# Binder changes against a DUF695 domain-containing protein

The target is a DUF695 domain-containing protein from *Ralstonia pseudosolanacearum*, and the binder is an antibody Fv with a heavy chain (HC) and a light chain (LC). Residues are numbered sequentially along each chain shown.

Target sequence, possibly one domain of the protein: MPNWVQRTSFGALVVISWPNVSEPGMPTKRESELHYAFEDELQAAEERDRTGVLAAVVTGDGKVEWYYLARSHDEFMRVLNKTLQGKPRLPIAISLEQDPEWSMYRSLAGMR

Starting design: VH: QVQLKESGPDLVQPSQTLSLTCTVSGFSLTSYGVHWVRQPPGKGLEWVGTLGSDGKTYYNSALKSRLSISRDTSKNQVFLKLSSLETEDTAMYYCTRKNIQRLYLDAMDYWGQGTSVTVSS VL: DIQMTQTTSSLSASLGDRVTFSCRASQDIEGFLNWYQQKPDGTVKLLIFYANRLQSGVPSRFSGSGSGTDYSLTIANLEQEDFATYFCQQSMTDLSTFGSGTKLEIK

The predicted pose of the binder on its target:
Amino acid sequence: MPNWVQRTSFGALVVISWPNVSEPGMPTKRESELHYAFEDELQAAEERDRTGVLAAVVTGDGKVEWYYLARSHDEFMRVLNKTLQGKPRLPIAISLEQDPEWSMYRSLAGMR
Amino acid sequence: QVQLKESGPDLVQPSQTLSLTCTVSGFSLTSYGVHWVRQPPGKGLEWVGTLGSDGKTYYNSALKSRLSISRDTSKNQVFLKLSSLETEDTAMYYCTRKNIQRLYLDAMDYWGQGTSVTVSS
Amino acid sequence: DIQMTQTTSSLSASLGDRVTFSCRASQDIEGFLNWYQQKPDGTVKLLIFYANRLQSGVPSRFSGSGSGTDYSLTIANLEQEDFATYFCQQSMTDLSTFGSGTKLEIK
């Protein structure tokens, strides 16, 4: 965890979900390449602006989910939108949540 | 079934504090923010302030020193307090849902019907 | 703060006409521009977000365009329910602002 990420200021949680179009459970090679490209670009943008940090990636149930600890929902979403501006529409769904005690984050980290 | 409804006094005096309540249904205040917007008689819409889905507040610069927005998420309520009222604060007051849950969306996608407030001696 | 300018306060048009509303920002707002319709009874609804994205349930005769500082809303084939006041609003920053509005009147 980077030193600029503290529980007292990163209590927002953003979950990004990308359903697979392939067989249930696991993405194809081509789907994985798209997922990694999205992950790399967004993670770099959010960390550059210190608006969020990727805390976990969960694959299963026909989808990939990215769990970001965020400084605020608005700041995170502005960086996400700017990162994707001018690109083809991605099949992602966004859930804005809160994890002020980092209980969900600790649970996900324990599942490693 | 998303609804927002404003409530509060319709007549208040100068120097008093306006207290308005926005009661919401069909969504969680932890997932969506709420804006307050006002419209003086015969004039345009003026953004008053915002309570974000994470509880952060943002205020119109001209009103900031007199303005407080808060929420009670368990009661589905957002509160507006505007102190040191002037007659220029006479307006229709709306609460609106702030939706940022989709890519490129940051908009007031649902509006209350508004509540009329007159500030008069 | 970002100021939003709608220089035309009112427009007159007939049923079936095509009309265009203009909105200018005091700085580049990167497409974060929304359009709202306010009916005479005071009810308000979102029409367009992100300059040109149509909100669910809004008829396709509404369209938005623009980039940078200059934005437009177009209504094709005007219908009776379209006579209302139209506001633009920037959502690029935490300190949102509206334009002054343009009223569309019949005739």
């Amino acid at each position: 965890m980077p030193n600029w990420v503290q529980r007292t200021s990163f209590g927002a949680l953003v979950v990004i979900s990308w359903p697979n179009v392939s067989e249930p459970g696991m993405p194809t090679k081509r789907e994985s390449e798209l997922h990694y490209a999205f992950e790399d670009e967004l993670q770099a943008a959010e960390e550059r602006d210190r608006t969020g940090v990727l805390a976990a990636v969960v694959t299963g149930d026909g989808k990939v989910e990215w769990y970001y600890l965020a400084r605020s929902h608005d700041e995170f979403m502005r960086v996400l939108n700017k990162t994707l501006q001018g690109k083809p529409r991605l099949p992602i769904a966004i859930s804005l949540e809160q994890d002020p005690e980092w209980s969900m984050y600790r649970s996900l980290a324990g599942m490693r | 079934q998303v609804q927002l409804k404003e409530s509060g006094p319709d007549l208040v005096q100068p120097s008093q504090t306006l207290s308005l309540t926005c009661t919401v249904s069909g969504f969680s205040l932890t997932s969506y923010g709420v804006h307050w917007v006002r419209q003086p008689p015969g004039k345009g819409l003026e953004w008053v302030g915002t309570l974000g889905s994470d509880g952060k507040t943002y205020y119109n610069s001209a009103l900031k020193s007199r303005l407080s927005i808060s929420r009670d998420t368990s009661k589905n309520q957002v509160f507006l307090k505007l102190s040191s009222l002037e007659t220029e604060d006479t307006a229709m007051y709306y609460c609106t849902r702030k939706n940022i849950q989709r890519l490129y969306l940051d908009a007031m996608d649902y509006w209350g019907q508004g509540t009329s407030v007159t500030v008069s001696s | 703060d970002i100021q939003m300018t709608q220089t035309t306060s009112s427009l007159s048009a007939s049923l079936g006409d095509r009309v265009t509303f203009s909105c200018r920002a005091s700085q580049d707002i990167e497409g974060f521009l929304n359009w709202y319709q306010q009916k005479p009874d005071g009810t308000v609804k979102l029409l367009i977000f992100y300059a040109n994205r149509l909100q669910s349930g809004v008829p396709s005769r509404f369209s938005g365009s623009g980039s940078g500082t200059d934005y437009s809303l177009t209504i094709a084939n005007l219908e009776q329910e379209d006579f209302a006041t139209y506001f633009c609003q920037q959502s690029m920053t935490d300190l949102s602002t509206f334009g002054s509005g343009t009223k569309l009147e019949i005739k």

All structures and outcomes here are computed, not measured: each change in binding reflects how a structure prediction model scores the interface of that variant.

## HC D54E + HC K98H + LC M92E

The first step makes three swaps in the starting design: D54E in CDR-H2, K98H in CDR-H3 and M92E in CDR-L3. Together they are predicted to stabilize the complex, and the variant becomes the template. HC Asp54 packs on target Ser72 and His73 and hydrogen-bonds to the backbone of His73; Glu54 keeps that bond and reaches Ala12, though it lies near the like-charged Asp74. HC Lys98 has a salt bridge with target Asp74 but sits close to Arg78, while His98 hydrogen-bonds to Asp74 and packs on it. LC Glu92 keeps the backbone hydrogen bond to target Arg78 that Met92 made, and adds a salt bridge with Lys82. That new charge pairing may contribute, but the three effects cannot be separated.

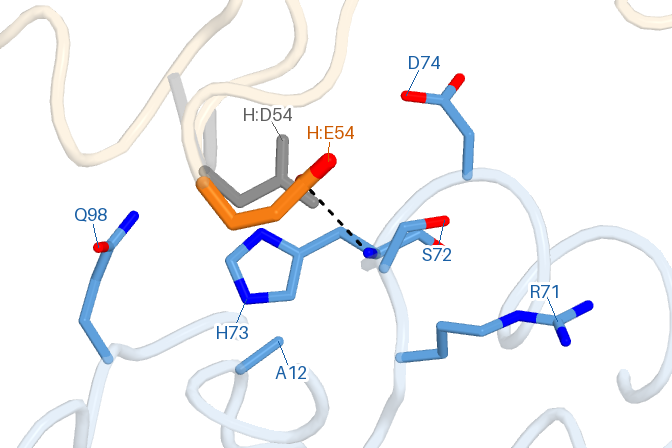
Close-up of HC D54E, with the old side chain in gray, the new one in orange and target residues, including Ala12, Ser72, His73 and Asp74, in blue. These views use one predicted model apiece and draw its polar contacts as dashes; the discussion ignores those that don't recur across predictions.

## HC L103V + LC D94S

L103V shortens a CDR-H3 side chain and D94S removes a charge from CDR-L3. The pair ranks higher than the template in the predictions and replaces it. HC Leu103 packs on target Leu80, Leu84, Ile92 and Ile94; the smaller Val103 keeps only Leu84 and Ile92. LC Asp94 has a salt bridge with target Arg78 but lies near the like-charged Glu75, whereas Ser94 hydrogen-bonds to Arg78. Relief from the repulsion by Glu75 could help, but the contacts, which are fewer overall, do not clearly explain the gain.

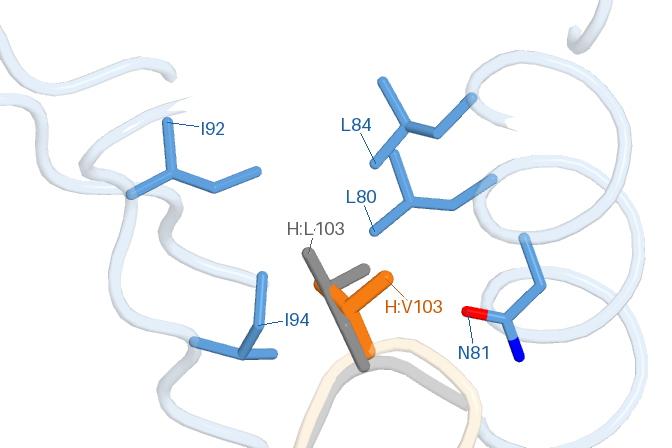
Close-up of HC L103V beside target Leu80, Leu84, Ile92 and Ile94.

## HC H98S + HC Y104R

Both swaps, H98S and Y104R, fall in CDR-H3. They are predicted to be very harmful together, so the template stays. In the template, HC His98 hydrogen-bonds to target Asp74 and packs on it. HC Tyr104 packs on Asn81, Leu84 and Gln85, its side chain hydrogen-bonds to the backbone of Leu84 and Gln85, and its own backbone bonds to Asn81. The model settles on no reliable arrangement for the variant, so its new contacts cannot be read. A likely factor is the loss of the aromatic ring at 104, although H98S may also contribute.

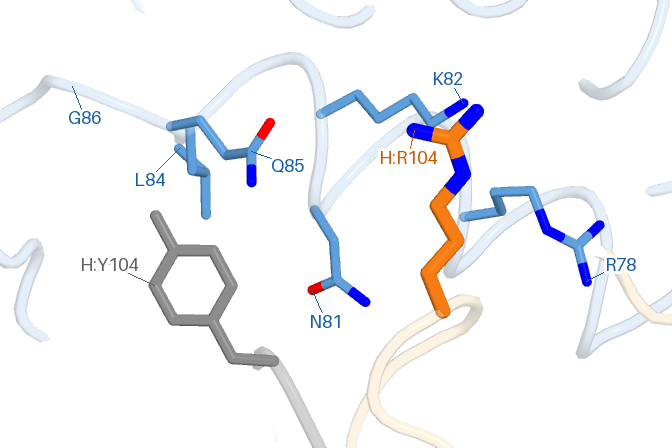
Close-up of HC Y104R laid onto the earlier design's pose, with target Asn81, Leu84 and Gln85 among the residues drawn.

## HC Y58N + HC R102G

Here Y58N changes CDR-H2 and R102G changes CDR-H3. Computed binding goes down, and the template is kept. HC Tyr58 hydrogen-bonds to target Ser72 and packs on Asp74; Asn58 has no lasting contact with the target. HC Arg102 only grazes Met77, and Gly102 makes similarly slight contacts with Met77, Asn81 and Ile94. Elsewhere, HC Ser31 gains a hydrogen bond to the backbone of Leu96, while LC Tyr50 and LC Ser94 lose theirs to Gln85 and Arg78. The small polar Asn58 probably cannot replace the large aromatic ring, though a more flexible glycine in the loop might matter too.

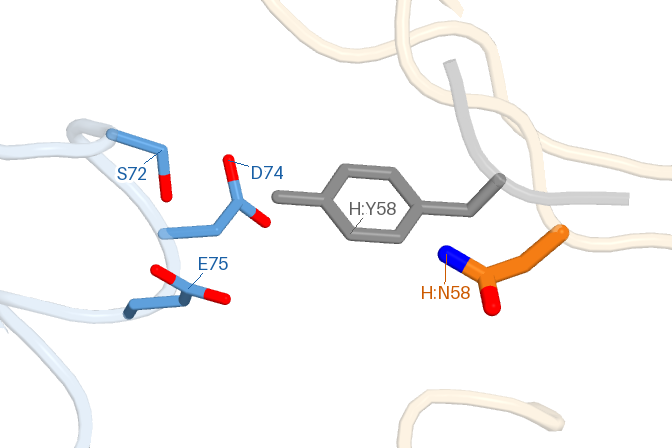
Close-up of HC Y58N near target Ser72, Asp74 and Glu75.

## HC R102P + HC V103I + LC S94Y

This step puts R102P and V103I side by side in CDR-H3 and adds S94Y in CDR-L3. The combination is computed to be strongly unfavorable and is not carried forward. In the template, HC Arg102 hardly meets the target, HC Val103 packs on target Leu84 and Ile92, and LC Ser94 hydrogen-bonds to Arg78. No dependable pose emerges for the variant, so the contacts cannot explain the drop. Proline's rigidity in the loop is one plausible cause, and the added bulk at the other two positions is another.

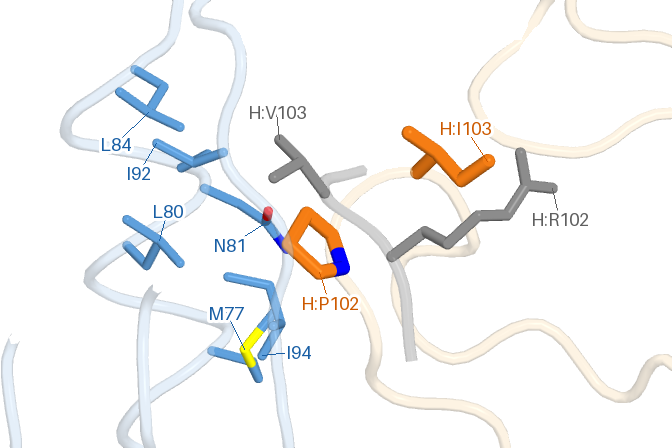
Close-up of HC V103I and HC R102P laid onto the earlier design's pose, with target Met77, Leu84 and Ile92 among the residues drawn.

## HC G52T + LC Y50L

G52T adds a side chain in CDR-H2, and Y50L replaces an aromatic residue in CDR-L2. Predicted binding falls sharply, leaving the template unchanged. HC Gly52 lies near target Asp74 with little real contact, while LC Tyr50 hydrogen-bonds to Gln85. The variant's placement is too uncertain to show what replaces these contacts. Leucine's side chain cannot form a hydrogen bond, which may count against it, but extra bulk at HC 52 is an equally possible cause.

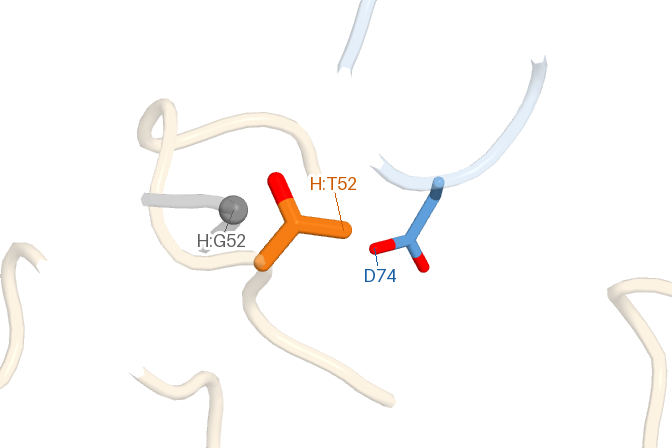
Close-up of HC G52T next to target Asp74.

## HC I100T + HC Y104K

I100T and Y104K both make CDR-H3 more polar. The variant ranks far lower than the template in the predictions and is set aside. HC Ile100 packs on target His73, Asp74, Met77 and Leu96, while HC Tyr104 holds Asn81, Leu84 and Gln85 as before. The model gives no trustworthy pose with Thr100 and Lys104. The likely cost is lost hydrophobic surface at 100, lost aromatic surface at 104, or both.

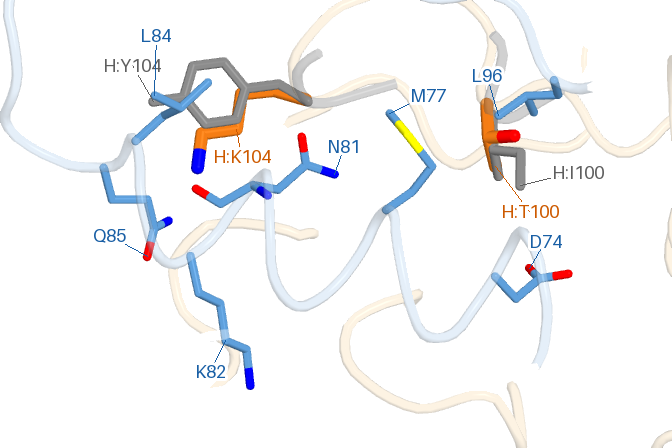
Close-up of HC Y104K and HC I100T laid onto the earlier design's pose, with target Met77, Leu84, Gln85 and Leu96 among the residues drawn.

## HC V103I + LC F32D

V103I enlarges a CDR-H3 side chain, and F32D puts a charge into CDR-L1. The two are predicted to destabilize the complex, so the template holds. HC Ile103 packs on target Leu80, Leu84, Ile92 and Ile94, a wider set than Val103 touches. LC Phe32 packs on Asn81; Asp32 gives that up for a salt bridge with Lys82. Judged by contacts alone, both swaps look reasonable, so the drop is not clearly explained. Loss of the aromatic ring at LC 32 is one possibility.

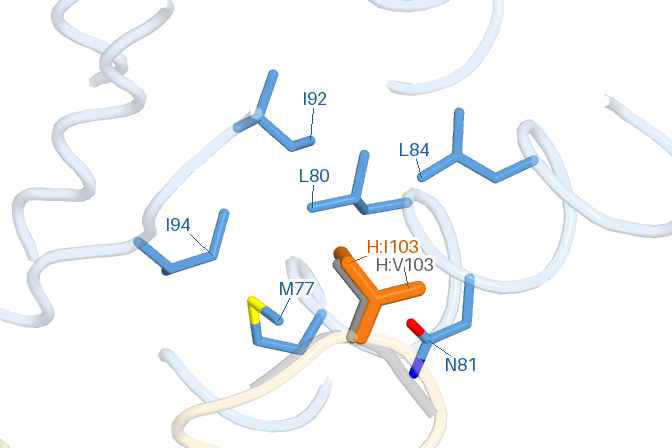
Close-up of HC V103I among target Leu80, Leu84, Ile92 and Ile94.

## HC S53T + HC E54Y + HC V103I

Two neighbors in CDR-H2 change, S53T and E54Y, along with V103I in CDR-H3. Computed binding goes down by a wide margin, and the template remains in place. HC Thr53 keeps the side-chain hydrogen bond to target His73 but loses Ser53's backbone bond to Gln98. HC Glu54 hydrogen-bonds to both the side chain and the backbone of His73; Tyr54 loses these bonds and instead packs on Gly11, Ala12, Ser72 and Gln98, with a hydrogen bond to the backbone of Gly11. HC Ile103 again packs more widely than valine. The lost polar contacts around His73 and Gln98 may outweigh the added packing.

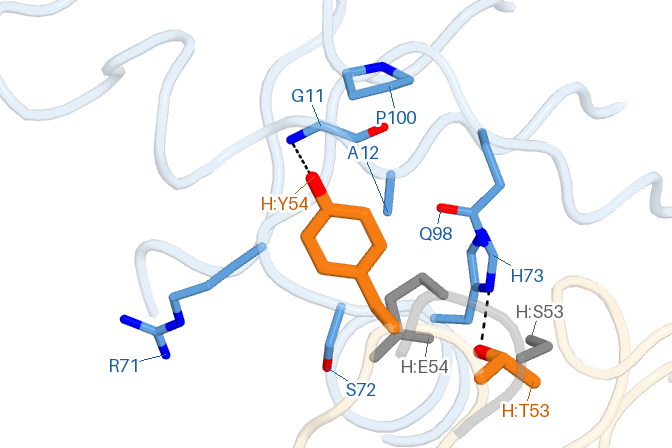
Close-up of HC E54Y and HC S53T near target Gly11, Ala12, His73 and Gln98.

## HC E54T + HC I100L

E54T shortens a CDR-H2 side chain and removes its charge, while I100L changes only the shape of a hydrophobic one in CDR-H3. Together they are predicted to be severely harmful, and the template is retained. HC Glu54 bonds to target His73 and packs on Ala12, Ser72 and Gln98; HC Ile100 packs on His73, Asp74, Met77 and Leu96. The variant has no well-defined pose. Threonine may be too short to keep Glu54's contacts, but the role of leucine at 100 remains open.

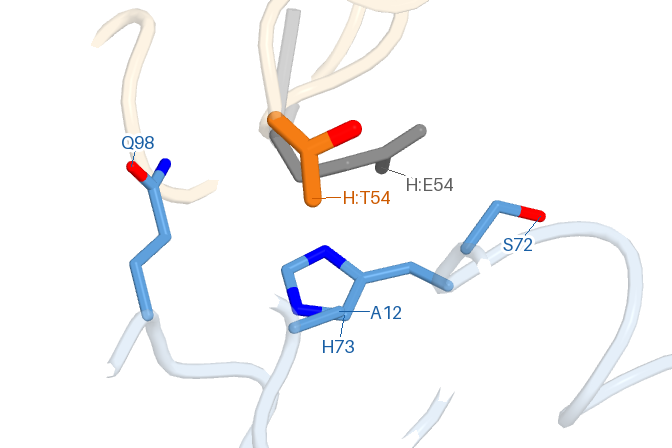
Close-up of HC E54T laid onto the earlier design's pose, near target Ala12, Ser72, His73 and Gln98.

## HC Y58I + LC F32N

This step removes two aromatic rings, with Y58I in CDR-H2 and F32N in CDR-L1. The result is computed to be highly unfavorable, and the template does not change. HC Tyr58's hydrogen bond to target Ser72 and packing on Asp74 disappear, as does LC Phe32's packing on Asn81; neither Ile58 nor Asn32 finds a stable replacement. LC Glu30 gains a salt bridge with Lys82, but HC Lys56 loses one with Glu75. Loss of aromatic contact on both chains is a reasonable explanation, with the shares unknown.

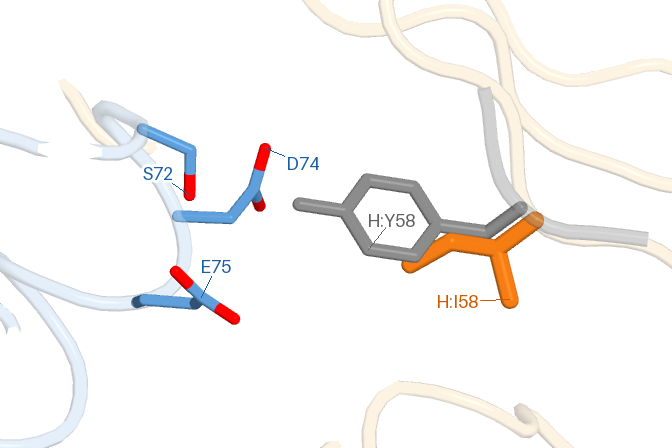
Close-up of HC Y58I near target Ser72, Asp74 and Glu75.

## HC S53K + LC E92S

S53K introduces a long, charged side chain in CDR-H2, and E92S removes a charge from CDR-L3. The variant is predicted to bind far more weakly, so it is not adopted. HC Ser53 hydrogen-bonds to target His73 through its side chain and to Gln98 through its backbone. LC Glu92 has a salt bridge with Lys82 and a backbone bond to Arg78. No clear pose is available for comparison. Serine at LC 92 cannot form that salt bridge, and lysine may be too large for HC 53; either could contribute.

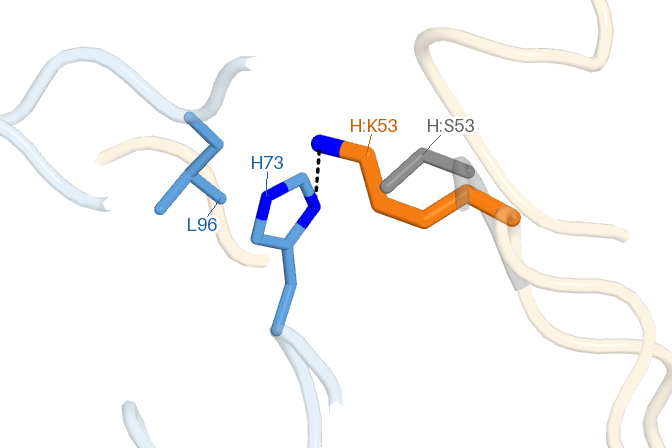
Close-up of HC S53K near target His73 and Leu96.

## HC Y104E + LC S94P

Y104E places an acid in CDR-H3, and S94P brings a proline into CDR-L3. Predicted binding is weaker, and the template stands. HC Glu104 retains only the backbone hydrogen bond to target Asn81, losing Tyr104's packing and its side-chain bonds to the backbone of Leu84 and Gln85. LC Pro94 packs on Arg78, where Ser94 hydrogen-bonds to it. The larger loss of contact is at HC 104, which makes the missing ring a likely factor, though not an isolated one.

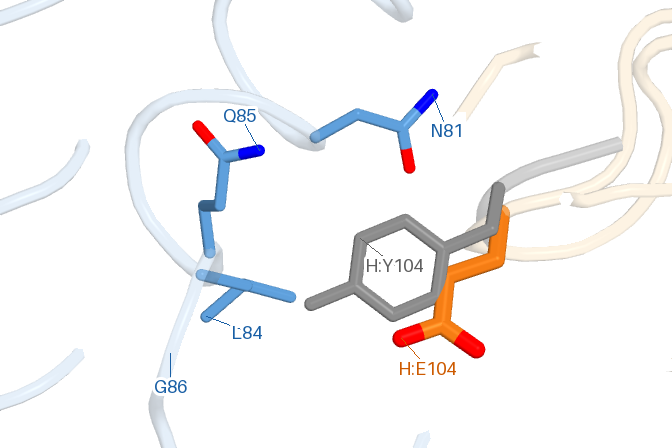
Close-up of HC Y104E near target Asn81, Leu84 and Gln85.

## HC V103F + HC Y104Q

The neighboring CDR-H3 swaps V103F and Y104Q add an aromatic ring at one position and remove one at the next. They are predicted to destabilize the complex strongly, and the template is unchanged. HC Phe103 packs on target Leu80, Asn81 and Leu84 but leaves Ile92. HC Gln104 keeps just the backbone hydrogen bond to Asn81. LC Tyr50 also loses its bond to Gln85. A ring at 103 does not appear to make up for the one missing at 104.

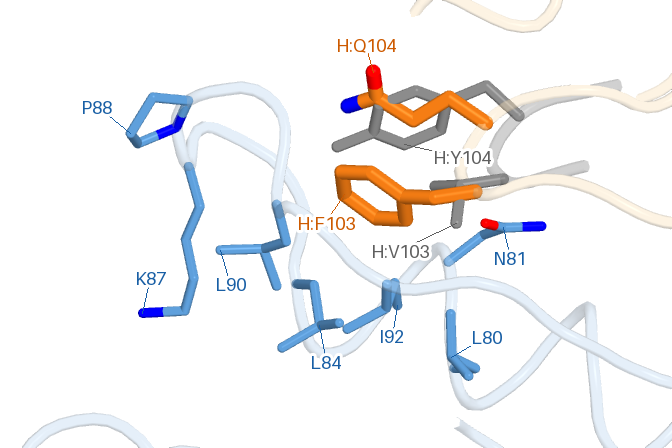
Close-up of HC V103F and HC Y104Q near target Leu80, Asn81, Leu84 and Ile92.

## HC S31K + LC S91Y

S31K lengthens and charges a CDR-H1 side chain, while S91Y adds a ring in CDR-L3. Computed binding goes up, and this variant becomes the template. HC Ser31 has no steady contact with the target; Lys31 forms a salt bridge with target Glu97 and hydrogen-bonds to the backbone of Leu96. LC residue 91 makes no steady target contact either before or after. LC Phe32 now also packs on Lys82, while LC Ser94 loses its hydrogen bond to Arg78. The new pairing of opposite charges at HC 31 is the most visible reason, but an indirect effect of LC Tyr91 cannot be excluded.

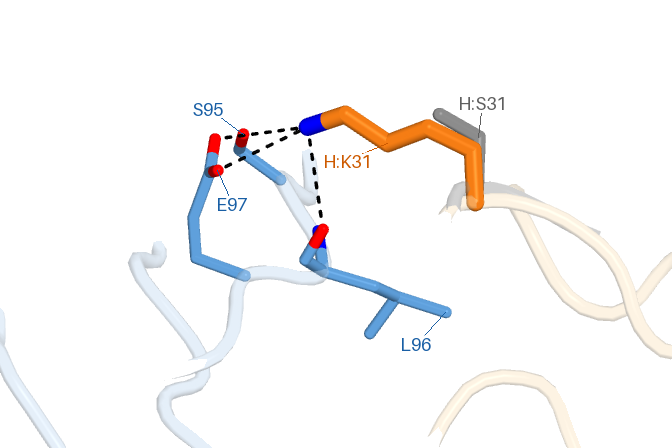
Close-up of HC S31K near target Ser95, Leu96 and Glu97.

## HC K56I + HC Y104R

K56I removes a charge from CDR-H2, and Y104R adds one to CDR-H3. The pair ranks far below the template in the predictions and is dropped. HC Lys56 packs on target Arg71 and Ser72; Ile56 keeps only Ser72. HC Arg104 keeps the backbone bond to Asn81, hydrogen-bonds to the backbone of Leu84 and Lys87 and packs on Leu84, but loses Tyr104's packing on Asn81 and Gln85. Hydrogen bonds alone may not replace the aromatic surface at 104.

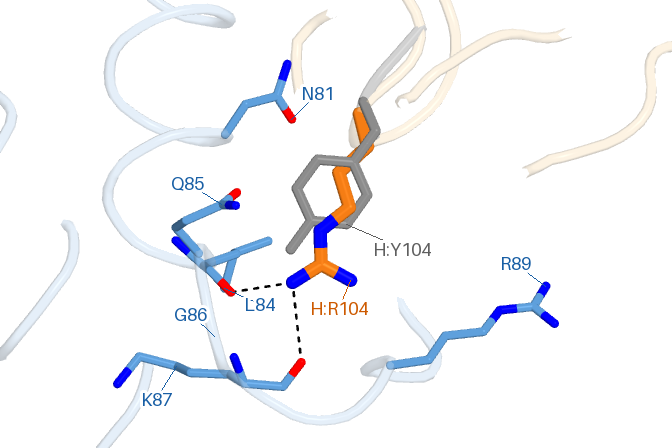
Close-up of HC Y104R near target Asn81, Leu84, Gln85 and Lys87.

## HC G52Y + HC Y104M

G52Y puts a large ring in CDR-H2, and Y104M trades a ring for a flexible hydrophobic chain in CDR-H3. The two are predicted to be harmful, and the template is kept. HC Tyr52 packs on target Arg78. HC Met104 still packs on Asn81 and Leu84 and keeps the backbone bond to Asn81, but loses Gln85 and the side-chain hydrogen bonds. The whole pose shifts, and HC Lys31 loses both its salt bridge with Glu97 and its bond to the backbone of Leu96. Bulk at HC 52 may drive the shift, though the contacts do not prove it.

## HC Q101Y + HC V103N

Q101Y and V103N alter two nearby CDR-H3 positions. The variant is predicted to be much less stable as a complex, so the template remains. HC Gln101 only brushes target Ile94 and Leu96, while HC Val103 packs on Leu84, Ile92 and Ile94. The model offers no firm pose for the variant. Polar asparagine suits these hydrophobic neighbors poorly, which is a plausible cause, but the bulky Tyr101 could also disturb the loop.

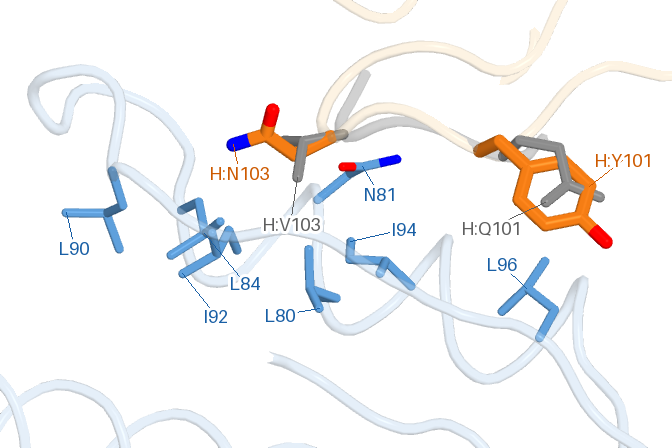
Close-up of HC V103N and HC Q101Y near target Leu84, Ile92, Ile94 and Leu96.

## The final design

The best design overall is the one formed by HC S31K + LC S91Y. It also carries HC D54E, K98H and L103V, and LC M92E and D94S. It is predicted to bind far better than the starting design, with a confidently modelled interface.

Final design: VH: QVQLKESGPDLVQPSQTLSLTCTVSGFSLTKYGVHWVRQPPGKGLEWVGTLGSEGKTYYNSALKSRLSISRDTSKNQVFLKLSSLETEDTAMYYCTRHNIQRVYLDAMDYWGQGTSVTVSS VL: DIQMTQTTSSLSASLGDRVTFSCRASQDIEGFLNWYQQKPDGTVKLLIFYANRLQSGVPSRFSGSGSGTDYSLTIANLEQEDFATYFCQQYETSLSTFGSGTKLEIK

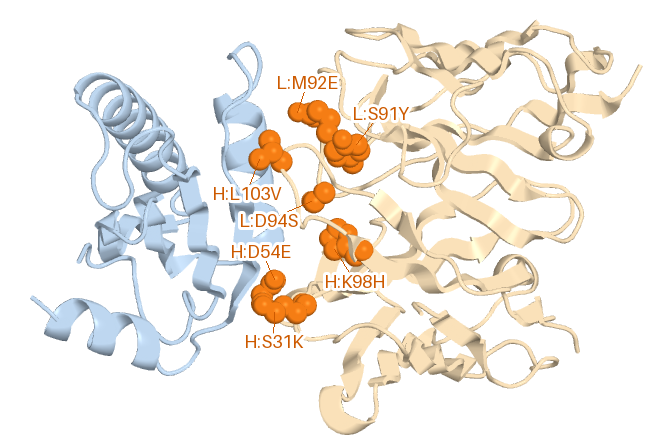
The whole final complex, with the target in pale blue, the binder in pale orange and the side chains that differ from the start as orange spheres.

## What this target wants from a binder

Every step changes more than one residue, so these lessons are what the predictions favor, not proven effects of single swaps.

The clearest pattern is at HC 104. Arginine, lysine, glutamate, glutamine and methionine all appear only in variants that rank lower. The predictions favor tyrosine, which combines aromatic packing on target Asn81, Leu84 and Gln85 with hydrogen bonds to the backbone of Leu84 and Gln85. Nearby, HC 103 favors a compact hydrophobic side chain: valine faces Leu84, Ile92 and Ile94, while variants with isoleucine, phenylalanine or asparagine all fall, even when the larger side chains gain packing. Isoleucine at HC 100 suits His73, Asp74, Met77 and Leu96, and is best kept.

In CDR-H2, the predictions favor serine at 53 and glutamate at 54 around His73, tyrosine at 58 against Ser72 and Asp74, and glycine at 52. On the light chain, they favor phenylalanine at 32 and tyrosine at 50.

Charge helps most plausibly where it meets its opposite: HC Lys31 with target Glu97, and LC Glu92 and Glu30 with Lys82. HC His98 also suits Asp74. A salt bridge is no guarantee, however, since LC Asp32 gains one with Lys82 in a variant that ranks lower.

What to avoid, then, is giving up the ring at HC 104, placing polar or oversized side chains at HC 103, adding bulk at HC 52, and judging a swap by its number of contacts alone.